# Nanobody design against a bacterial DUF3303 domain-containing protein

Target, a bacterial DUF3303 domain-containing protein: MKFMINWTVHEDKRHEVLQTFGSMTPEDDAAQRGPSMTQIGRWHEPVSGTGVAIVEADSMDTVTAFLLNWNHVCDIEVTPVLDDAETRAVVQSLS

Starting nanobody, numbered sequentially along the chain: QVQLQESGGGLVQAGGSLRLSCAASGSILTIFVMGWYRQAPGKQRELVAHSNQFGETSYADSVKGRFTISRDNAKNTVYLQMNSLKPEDTAVYYCNAFASARGSLFKKYWGQGTQVTVSS

Predicted starting complex, target first:
């Protein structure tokens, strides 16, 4: 399943979270994400401390476990999403 | 707060072996990555090996096949088994962890370093 993650870093945590991200290697990032979740893409707006990521995981449990490491410093919204092919397949199955 | 304590450095002849240890202590919630960096005189600090909380490992090309990282999650300890040591491996070896601690954000923690000297 694919999930869209939208976050906003809490105003009083914005600088500290940015410094944490700037110190992370790709290996650090992958480790805190875990092997059961794949990051398809991630885009940052670092001035306001917002961003969006698309991830793939077998269940919301995996996504939740990951995000609970961050929700004390961010407001986070999670939305199940489909790509083009997945959406077309669902629509075609209705006929 | 997290503190890292290295041990196991020393002087060894080329072709020899050493095992480094690093224990993490303090108000630890989760340690995502533990690993080793090294710094030779006049050079930049470089990655040697990482191990994540799930047992996945990564090595610098210069040490593959000679060094083995392992991790004991129950003891919050990482080990570096260094075999077939070369004079080029001479450096200060630093333990590193990416972790969350009670009362703070995720951050990287560093040990004080342990000297490894490989003589010809």
């Amino acid at each position: 399943m694919k999930f869209m993650i939208n976050w906003t870093v809490h105003e009083d945590k914005r600088h500290e979270v940015l410094q944490t991200f700037g110190s992370m290697t790709p290996e650090d990032d992958a480790a805190q994400r875990g092997p059961s979740m794949t990051q398809i893409g991630r885009w940052h707006e670092p001035v306001s401390g917002t961003g969006v990521a698309i991830v793939e995981a077998d269940s919301m449990d995996t996504v939740t476990a990951f995000l609970l490491n961050w929700n004390h410093v961010c407001d986070i919204e999670v939305t199940p999403v489909l790509d083009d092919a997945e959406t077309r397949a669902v629509v075609q199955s209705l006929s | 707060q997290v503190q890292l304590q290295e041990s196991g450095g020393g002087l060894v002849q080329a072709g020899g072996s050493l095992r480094l240890s690093c224990a993490a202590s303090g108000s630890i919630l989760t340690i995502f990555v533990m690993g080793w960096y090294r710094q030779a005189p006049g050079k930049q600090r470089e990655l040697v090996a990482h191990s994540n909380q799930f047992g996945e490992t990564s090595y610098a090309d210069s040490v593959k096949g000679r060094f083995t990282i392992s991790r004991d999650n129950a003891k919050n300890t990482v080990y570096l088994q260094m075999n077939s040591l070369k004079p080029e491996d001479t450096a200060v070896y630093y333990c590193n962890a990416f972790a969350s601690a009670r009362g703070s954000l995720f951050k990287k923690y560093w040990g004080q370093g342990t000297q490894v000297t490989v003589s010809s």

All structures and binding changes described here are computer predictions, not laboratory measurements.

## Trial 1: F54→I and E56→R

Both changes are in the binder's CDR2. The starting design has no reliably modelled position on the target, so neither F54 nor E56 has known contacts.

The pair is expected to hurt binding, and the starting design remains the current lead. The variant also fails to settle on the target, leaving no contacts to explain the result.

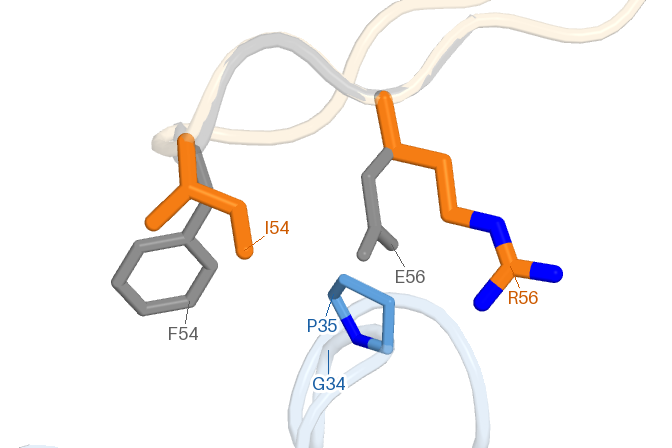
F54→I and E56→R near target G34 and P35, with the old binder overlaid on the new pose, old side chains in gray, new ones in orange and target residues in blue. Each close-up shows one of several predicted models, with close polar atoms joined by dashes; a bond that most other predictions lack is treated as absent in the text.

## Trial 2: Q53→N

This change shortens a CDR2 side chain by one methylene and keeps its amide. As the current lead has no settled pose, Q53 has no identifiable partner.

Asparagine is expected to help greatly, and the variant becomes the current lead. The binder now docks convincingly, with N53 hydrogen-bonded to target N69. The shorter, less flexible side chain probably holds its amide at a suitable distance from that helical residue.

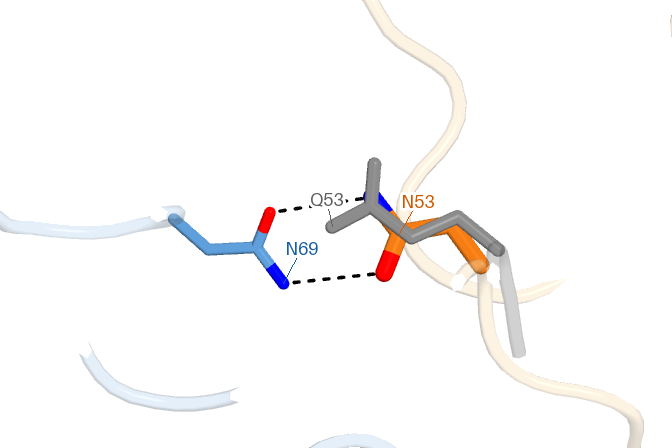
Q53→N beside target N69, with the old binder overlaid on the new pose.

## Trial 3: N52→D and L105→F

In CDR2, N52 hydrogen-bonds to the backbone of target Q32. In CDR3, L105 lies against target E16, V17 and V73, and its backbone hydrogen-bonds to E16.

Together the changes are expected to hurt, so neither is kept. The binder shifts on the target. D52 only grazes target A31, while F105 meets target V17, T20, W70 and V73 but leaves E16. Binder F32 and V33 also change partners. Aspartate cannot donate a side-chain hydrogen bond to a backbone carbonyl, which may matter, but the bulkier ring at 105 could equally be responsible.

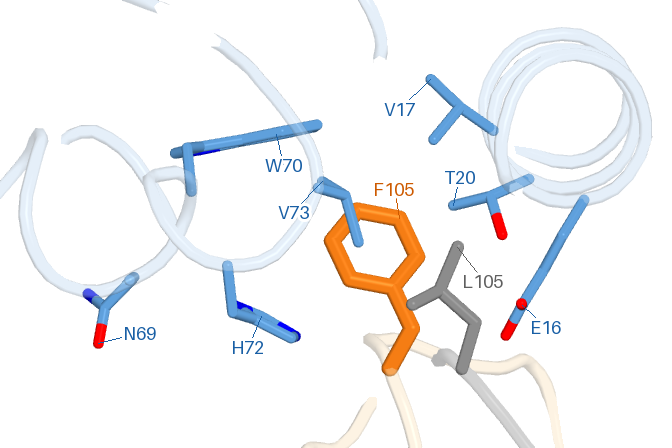
L105→F with target E16, V17, T20, N69, W70, H72 and V73.

## Trial 4: F54→V

The ring of CDR2 residue F54 rests on A65 and F66 in a target helix. Valine is also hydrophobic, but smaller and branched close to the backbone.

This substitution is expected to hurt badly and is dropped. The binder no longer has a dependable pose. Valine is probably too short to cover the nonpolar patch that the ring reaches.

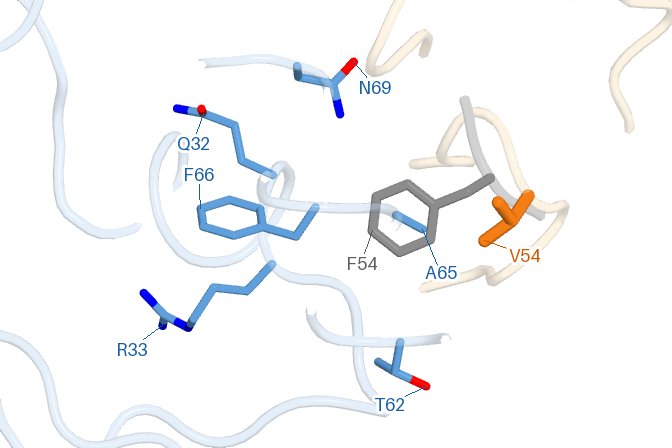
F54→V with target Q32, R33, T62, A65, F66 and N69.

## Trial 5: F54→Y and T57→M

Tyrosine adds a hydroxyl to the F54 ring that lies on target A65 and F66. Further along CDR2, T57 only brushes target P35.

The combination is expected to help, and both changes enter the current lead. Y54 keeps the ring's packing and adds hydrogen bonding to the backbone of target Q32 and R33. M57 stays as peripheral as threonine was. Binder F32 gains contact with target Q32, F66 and W70, while binder F106 leaves target T20. The contacts suggest that tyrosine ties the two target helices to the binder, although this trial cannot separate the two changes.

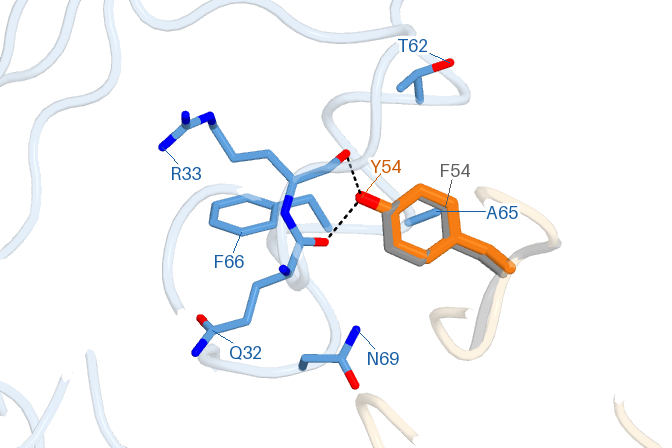
F54→Y with target Q32, R33, T62, A65, F66 and N69.

## Trial 6: F32→L and E56→P

Binder F32, in CDR1, sits against target Q32, F66, N69 and W70. E56, in CDR2, lies along the target's G34–P35–S36 loop and hydrogen-bonds to the backbone and side chain of S36.

These changes are expected to hurt severely, and the current lead stands. L32 retains target Q32 and N69 but loses both aromatic partners. P56 touches only target P35, and has no carboxylate to bond with S36. Either loss could account for the result.

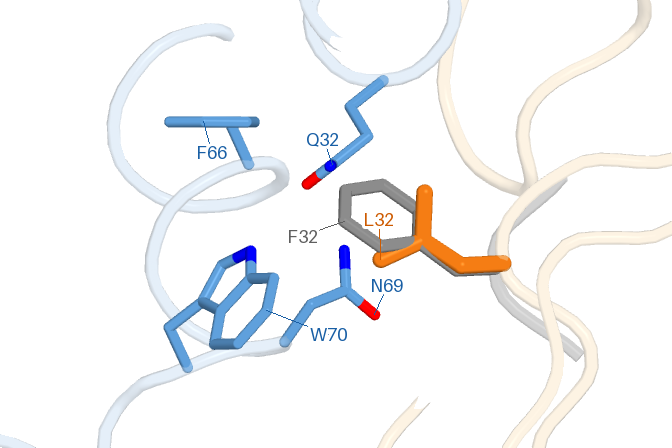
F32→L with target Q32, F66, N69 and W70.

## Trial 7: F32→H

Here a smaller, polar ring replaces binder F32, which contacts target Q32, F66, N69 and W70.

Histidine is expected to hurt a great deal and is not adopted. H32 keeps only target N69. Elsewhere, binder H50 picks up target E27, but binder F106 leaves target N69 and binder K108 loses its hydrogen bond to the backbone of target S23. Aromaticity alone seems insufficient: the surface around target W70 appears to need a large nonpolar ring.

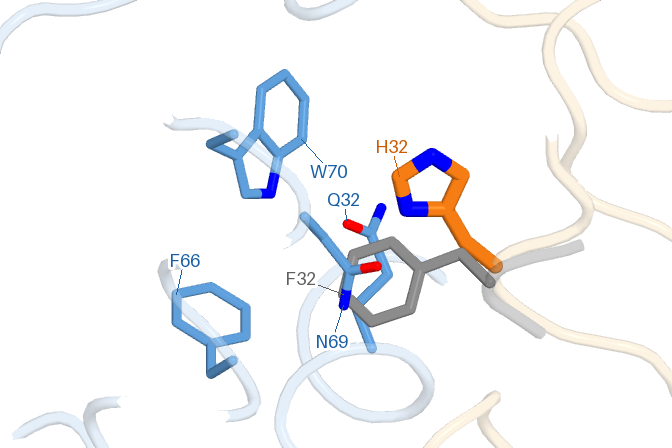
F32→H with target Q32, F66, N69 and W70.

## Trial 8: N52→F and M57→A

Within CDR2, a bulky ring replaces N52, which hydrogen-bonds to the backbone of target Q32. Alanine replaces M57, which skims target P35.

The pair is expected to hurt heavily and is discarded. No reliable pose remains. Like aspartate, phenylalanine cannot stand in for the amide of N52, and it may also crowd the target backbone. That is a plausible cause, though a contribution from A57 cannot be excluded.

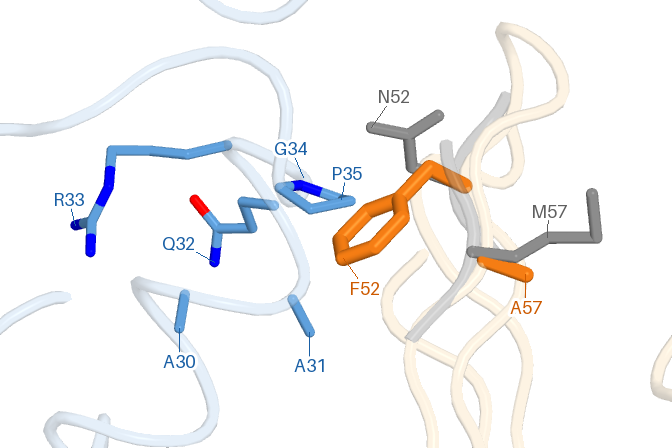
N52→F and M57→A near target A30 through P35, with the variant overlaid on the earlier design's pose.

## Trial 9: V33→L

Binder V33, in CDR1, nestles against target A31 and Q32. Leucine adds a carbon and moves the branch point outward.

Although chemically modest, the change is expected to hurt greatly, so valine stays. The variant cannot be placed on the target with confidence. There may be room only for a compact side chain against this helix.

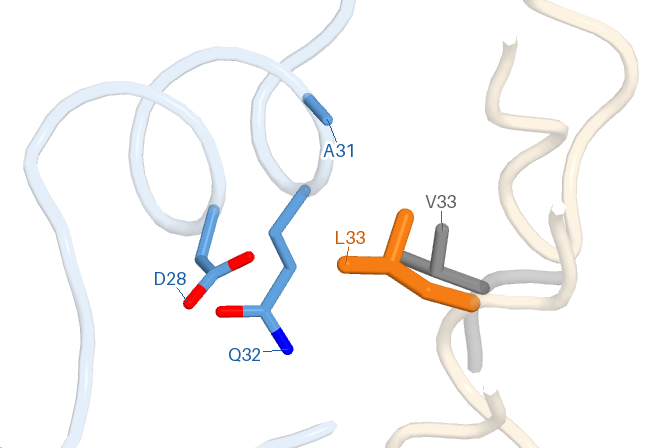
V33→L with target D28, A31 and Q32.

## Trial 10: M57→W and F106→I

M57 in CDR2 makes glancing contact with target P35, while F106 in CDR3 leans on target N69 and W70.

This variant is expected to hurt binding substantially, and the current lead is unchanged. W57 gains nothing from its size and still just brushes P35. I106 contacts target T20 and W70, and binder F32 loses target Q32, F66 and W70. The ring at 106 may help seat F32, but the tryptophan's effect is not isolated.

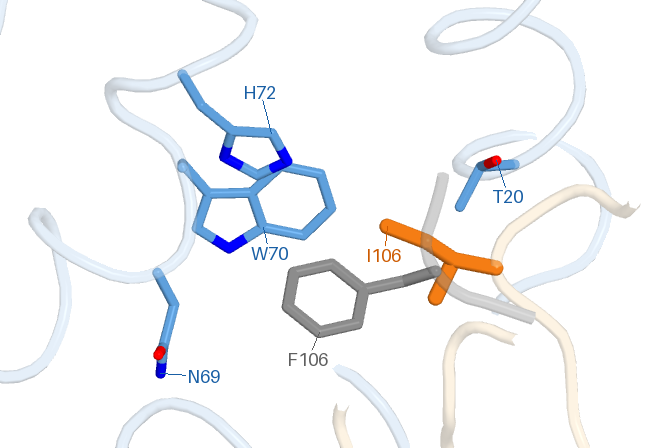
F106→I with target T20, N69, W70 and H72.

## Trial 11: T30→I and F98→Q

T30 in CDR1 only just reaches target N69. F98 in CDR3 makes broad contact with target T20, M24, Q32 and W70.

The two changes are expected to help, and they are carried forward as the current lead. I30 packs against target N69, while Q98 lies on target D28 and hydrogen-bonds to target Q32. Binder L105 gains target T20, and binder F106 moves from target N69 and W70 to T20 and M24. Binder F32 gives up target F66.

Glutamine probably suits the polar D28 and Q32, while neighboring CDR3 residues take over part of the surface F98 covered. Better packing by isoleucine may contribute too, so neither change can take sole credit.

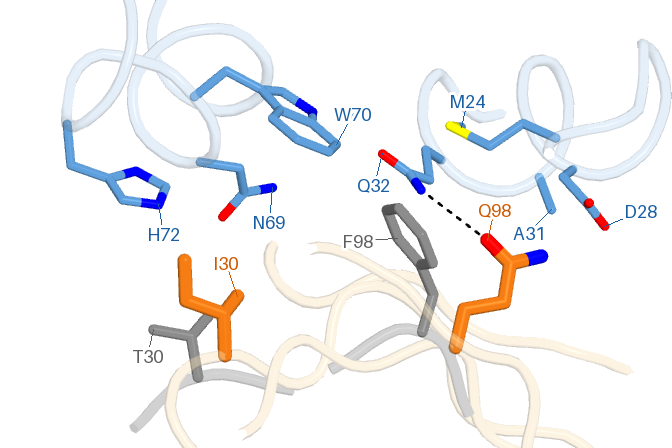
F98→Q and T30→I with target M24, D28, A31, Q32, N69, W70 and H72.

## Trial 12: S58→D

This change puts a negative charge in CDR2, where S58 lightly touches target P35.

It is expected to make little difference, and serine is retained. D58 has no consistent partner on the target, and the contact it gives up was probably too marginal to matter.

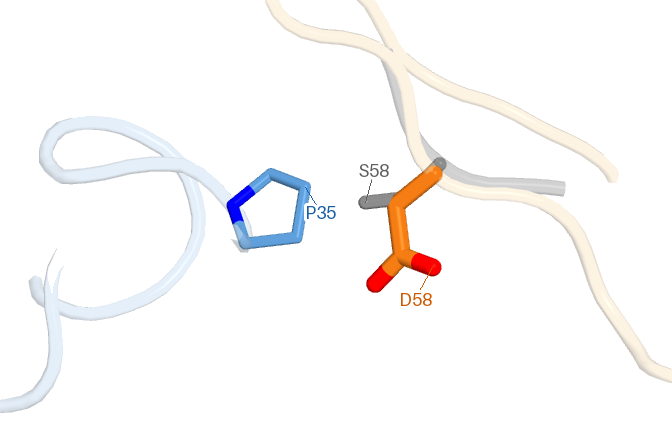
S58→D near target P35.

## Trial 13: K107→G

K107 in CDR3 has no persistent contact with the target. Glycine removes its side chain and charge.

Predicted binding is essentially unchanged, so the current lead stays. G107 makes no lasting contact either, which suggests that this position lies outside the working interface.

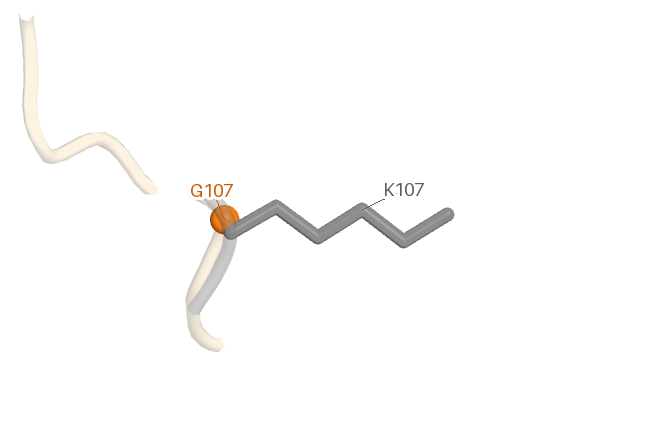
K107→G, with no target residue close enough to draw.

## Trial 14: F32→L and S104→R

In the current lead, binder F32 contacts target Q32, N69 and W70. S104 in CDR3 has no regular partner.

The pairing is expected to hurt and is set aside. L32 again loses target W70, and R104 merely grazes target E16. Binder F106 loses target T20, M24 and D28. New contacts form from binder Y37 and L47 to target E27, and from binder Q98 to the backbone of target D28, but apparently do not compensate. Losing the ring at 32 is a likely factor, though arginine may also disturb CDR3.

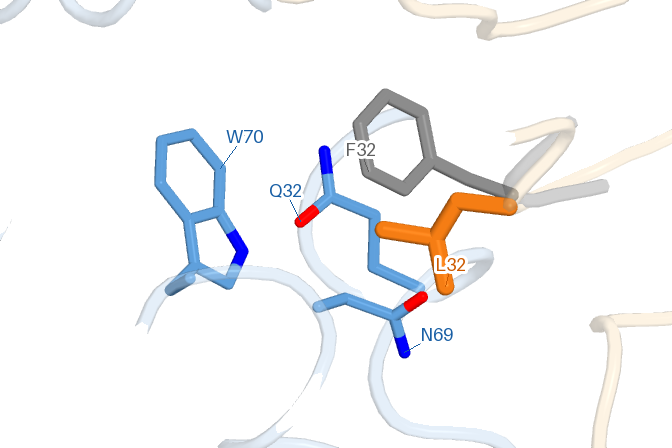
F32→L with target Q32, N69 and W70.

## Trial 15: M57→T and K107→G

This trial restores the starting threonine in CDR2, where M57 skims target P35, and removes the non-contacting K107 side chain from CDR3.

The changes are expected neither to help nor to hurt appreciably, and are not kept. T57 skims P35 too, and G107 stays clear of the target. Since K107→G is neutral alone, methionine appears dispensable. This points to Y54 as the likelier source of the gain in trial 5.

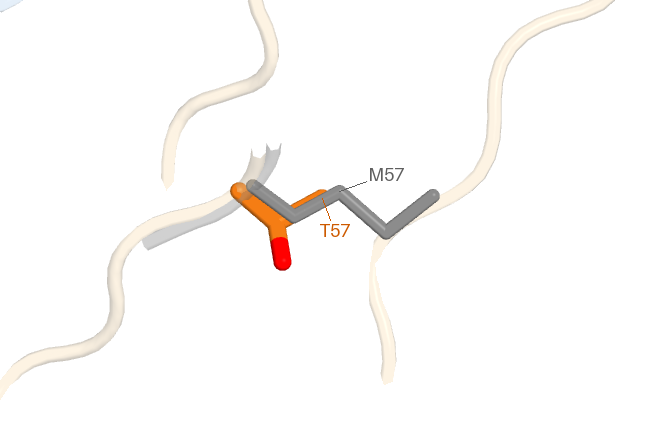
M57→T, with no target residue close enough to draw.

## Trial 16: F32→V and S104→P

Valine replaces binder F32, which lies on target Q32, N69 and W70. Proline stiffens CDR3 at S104, which has no stable target contact.

The result is expected to hurt binding, leaving the current lead in place. P104 meets target K13 and V73, and its backbone hydrogen-bonds to target H72. Binder Y37 and Q98 gain hydrogen bonds, and binder F106 trades target D28 for W70. However, V32 loses W70, as leucine and histidine do. That recurring loss may outweigh the gains, although proline's own effect is unknown.

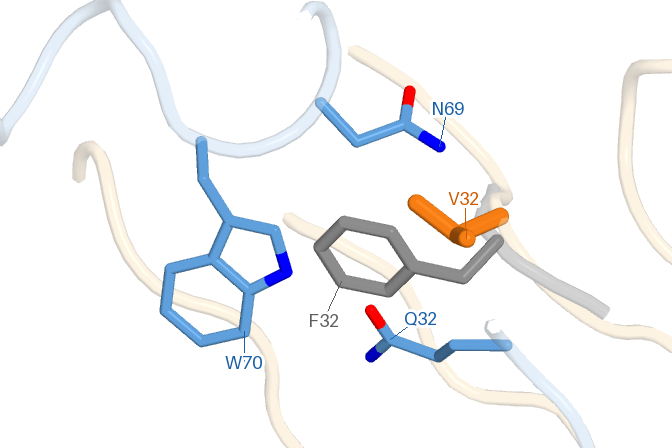
F32→V with target Q32, N69 and W70.

## Trial 17: L29→D and M57→T

L29 in CDR1 makes no sustained contact with the target, and M57 in CDR2 brushes target P35.

No appreciable change in binding is expected, and the current lead is retained. D29 finds no steady partner, and T57 keeps the same faint contact. Both positions seem peripheral enough to accept these more polar residues.

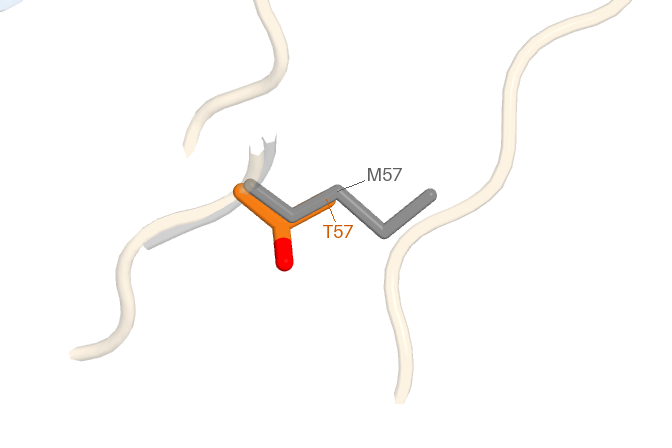
M57→T, with no target residue near enough to appear.

## Final design

The best design overall comes from trial 11 and carries T30→I, Q53→N, F54→Y, T57→M and F98→Q. It has a confidently modelled interface and is predicted to bind far better than the start.

Final sequence: QVQLQESGGGLVQAGGSLRLSCAASGSILIIFVMGWYRQAPGKQRELVAHSNNYGEMSYADSVKGRFTISRDNAKNTVYLQMNSLKPEDTAVYYCNAQASARGSLFKKYWGQGTQVTVSS

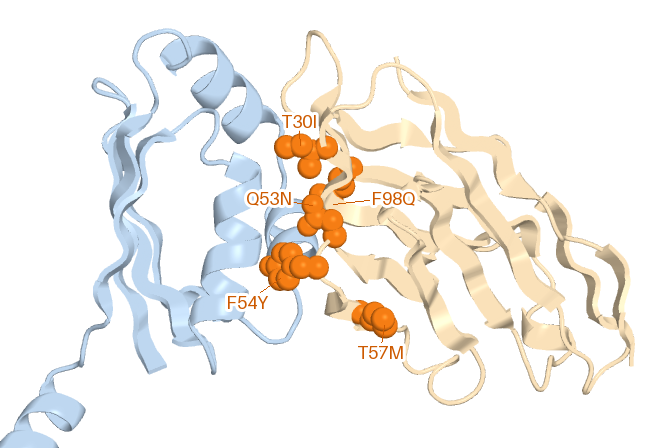
The whole final complex, with the target in pale blue, the binder in pale orange and side chains that differ from the start as orange spheres.

## What the target wants from a binder

The predictions favor a mix of aromatic packing and well-placed polar groups. In CDR1, they favor phenylalanine at 32 against target Q32, N69 and W70, a compact valine at 33 against target A31 and Q32, and possibly isoleucine at 30 on target N69.

In CDR2, they favor short amides: N52 for the backbone of target Q32, and N53 for target N69. Position 54 appears to need an aromatic ring over target A65 and F66, preferably tyrosine, whose hydroxyl can reach the backbone of target Q32 and R33. Binder E56 hydrogen-bonds to target S36, and binder H50 rests on target A31.

In CDR3, the favored design pairs polar Q98 with target D28 and Q32. Hydrophobic L105 and F106 cover target E16, V17, T20 and M24, and binder K108 forms a salt bridge with target D28.

The clearest changes to avoid, each predicted to hurt on its own, are F32→H, V33→L and F54→V, and the longer glutamine at 53 also fares much worse. Variants with aliphatic residues at 32 or replacements at 52, 56, 105 or 106 are disfavored too, but only tested in pairs. Binder positions 29, 57, 58 and 107 hardly engage the target, and several substitutions there leave predicted binding about the same.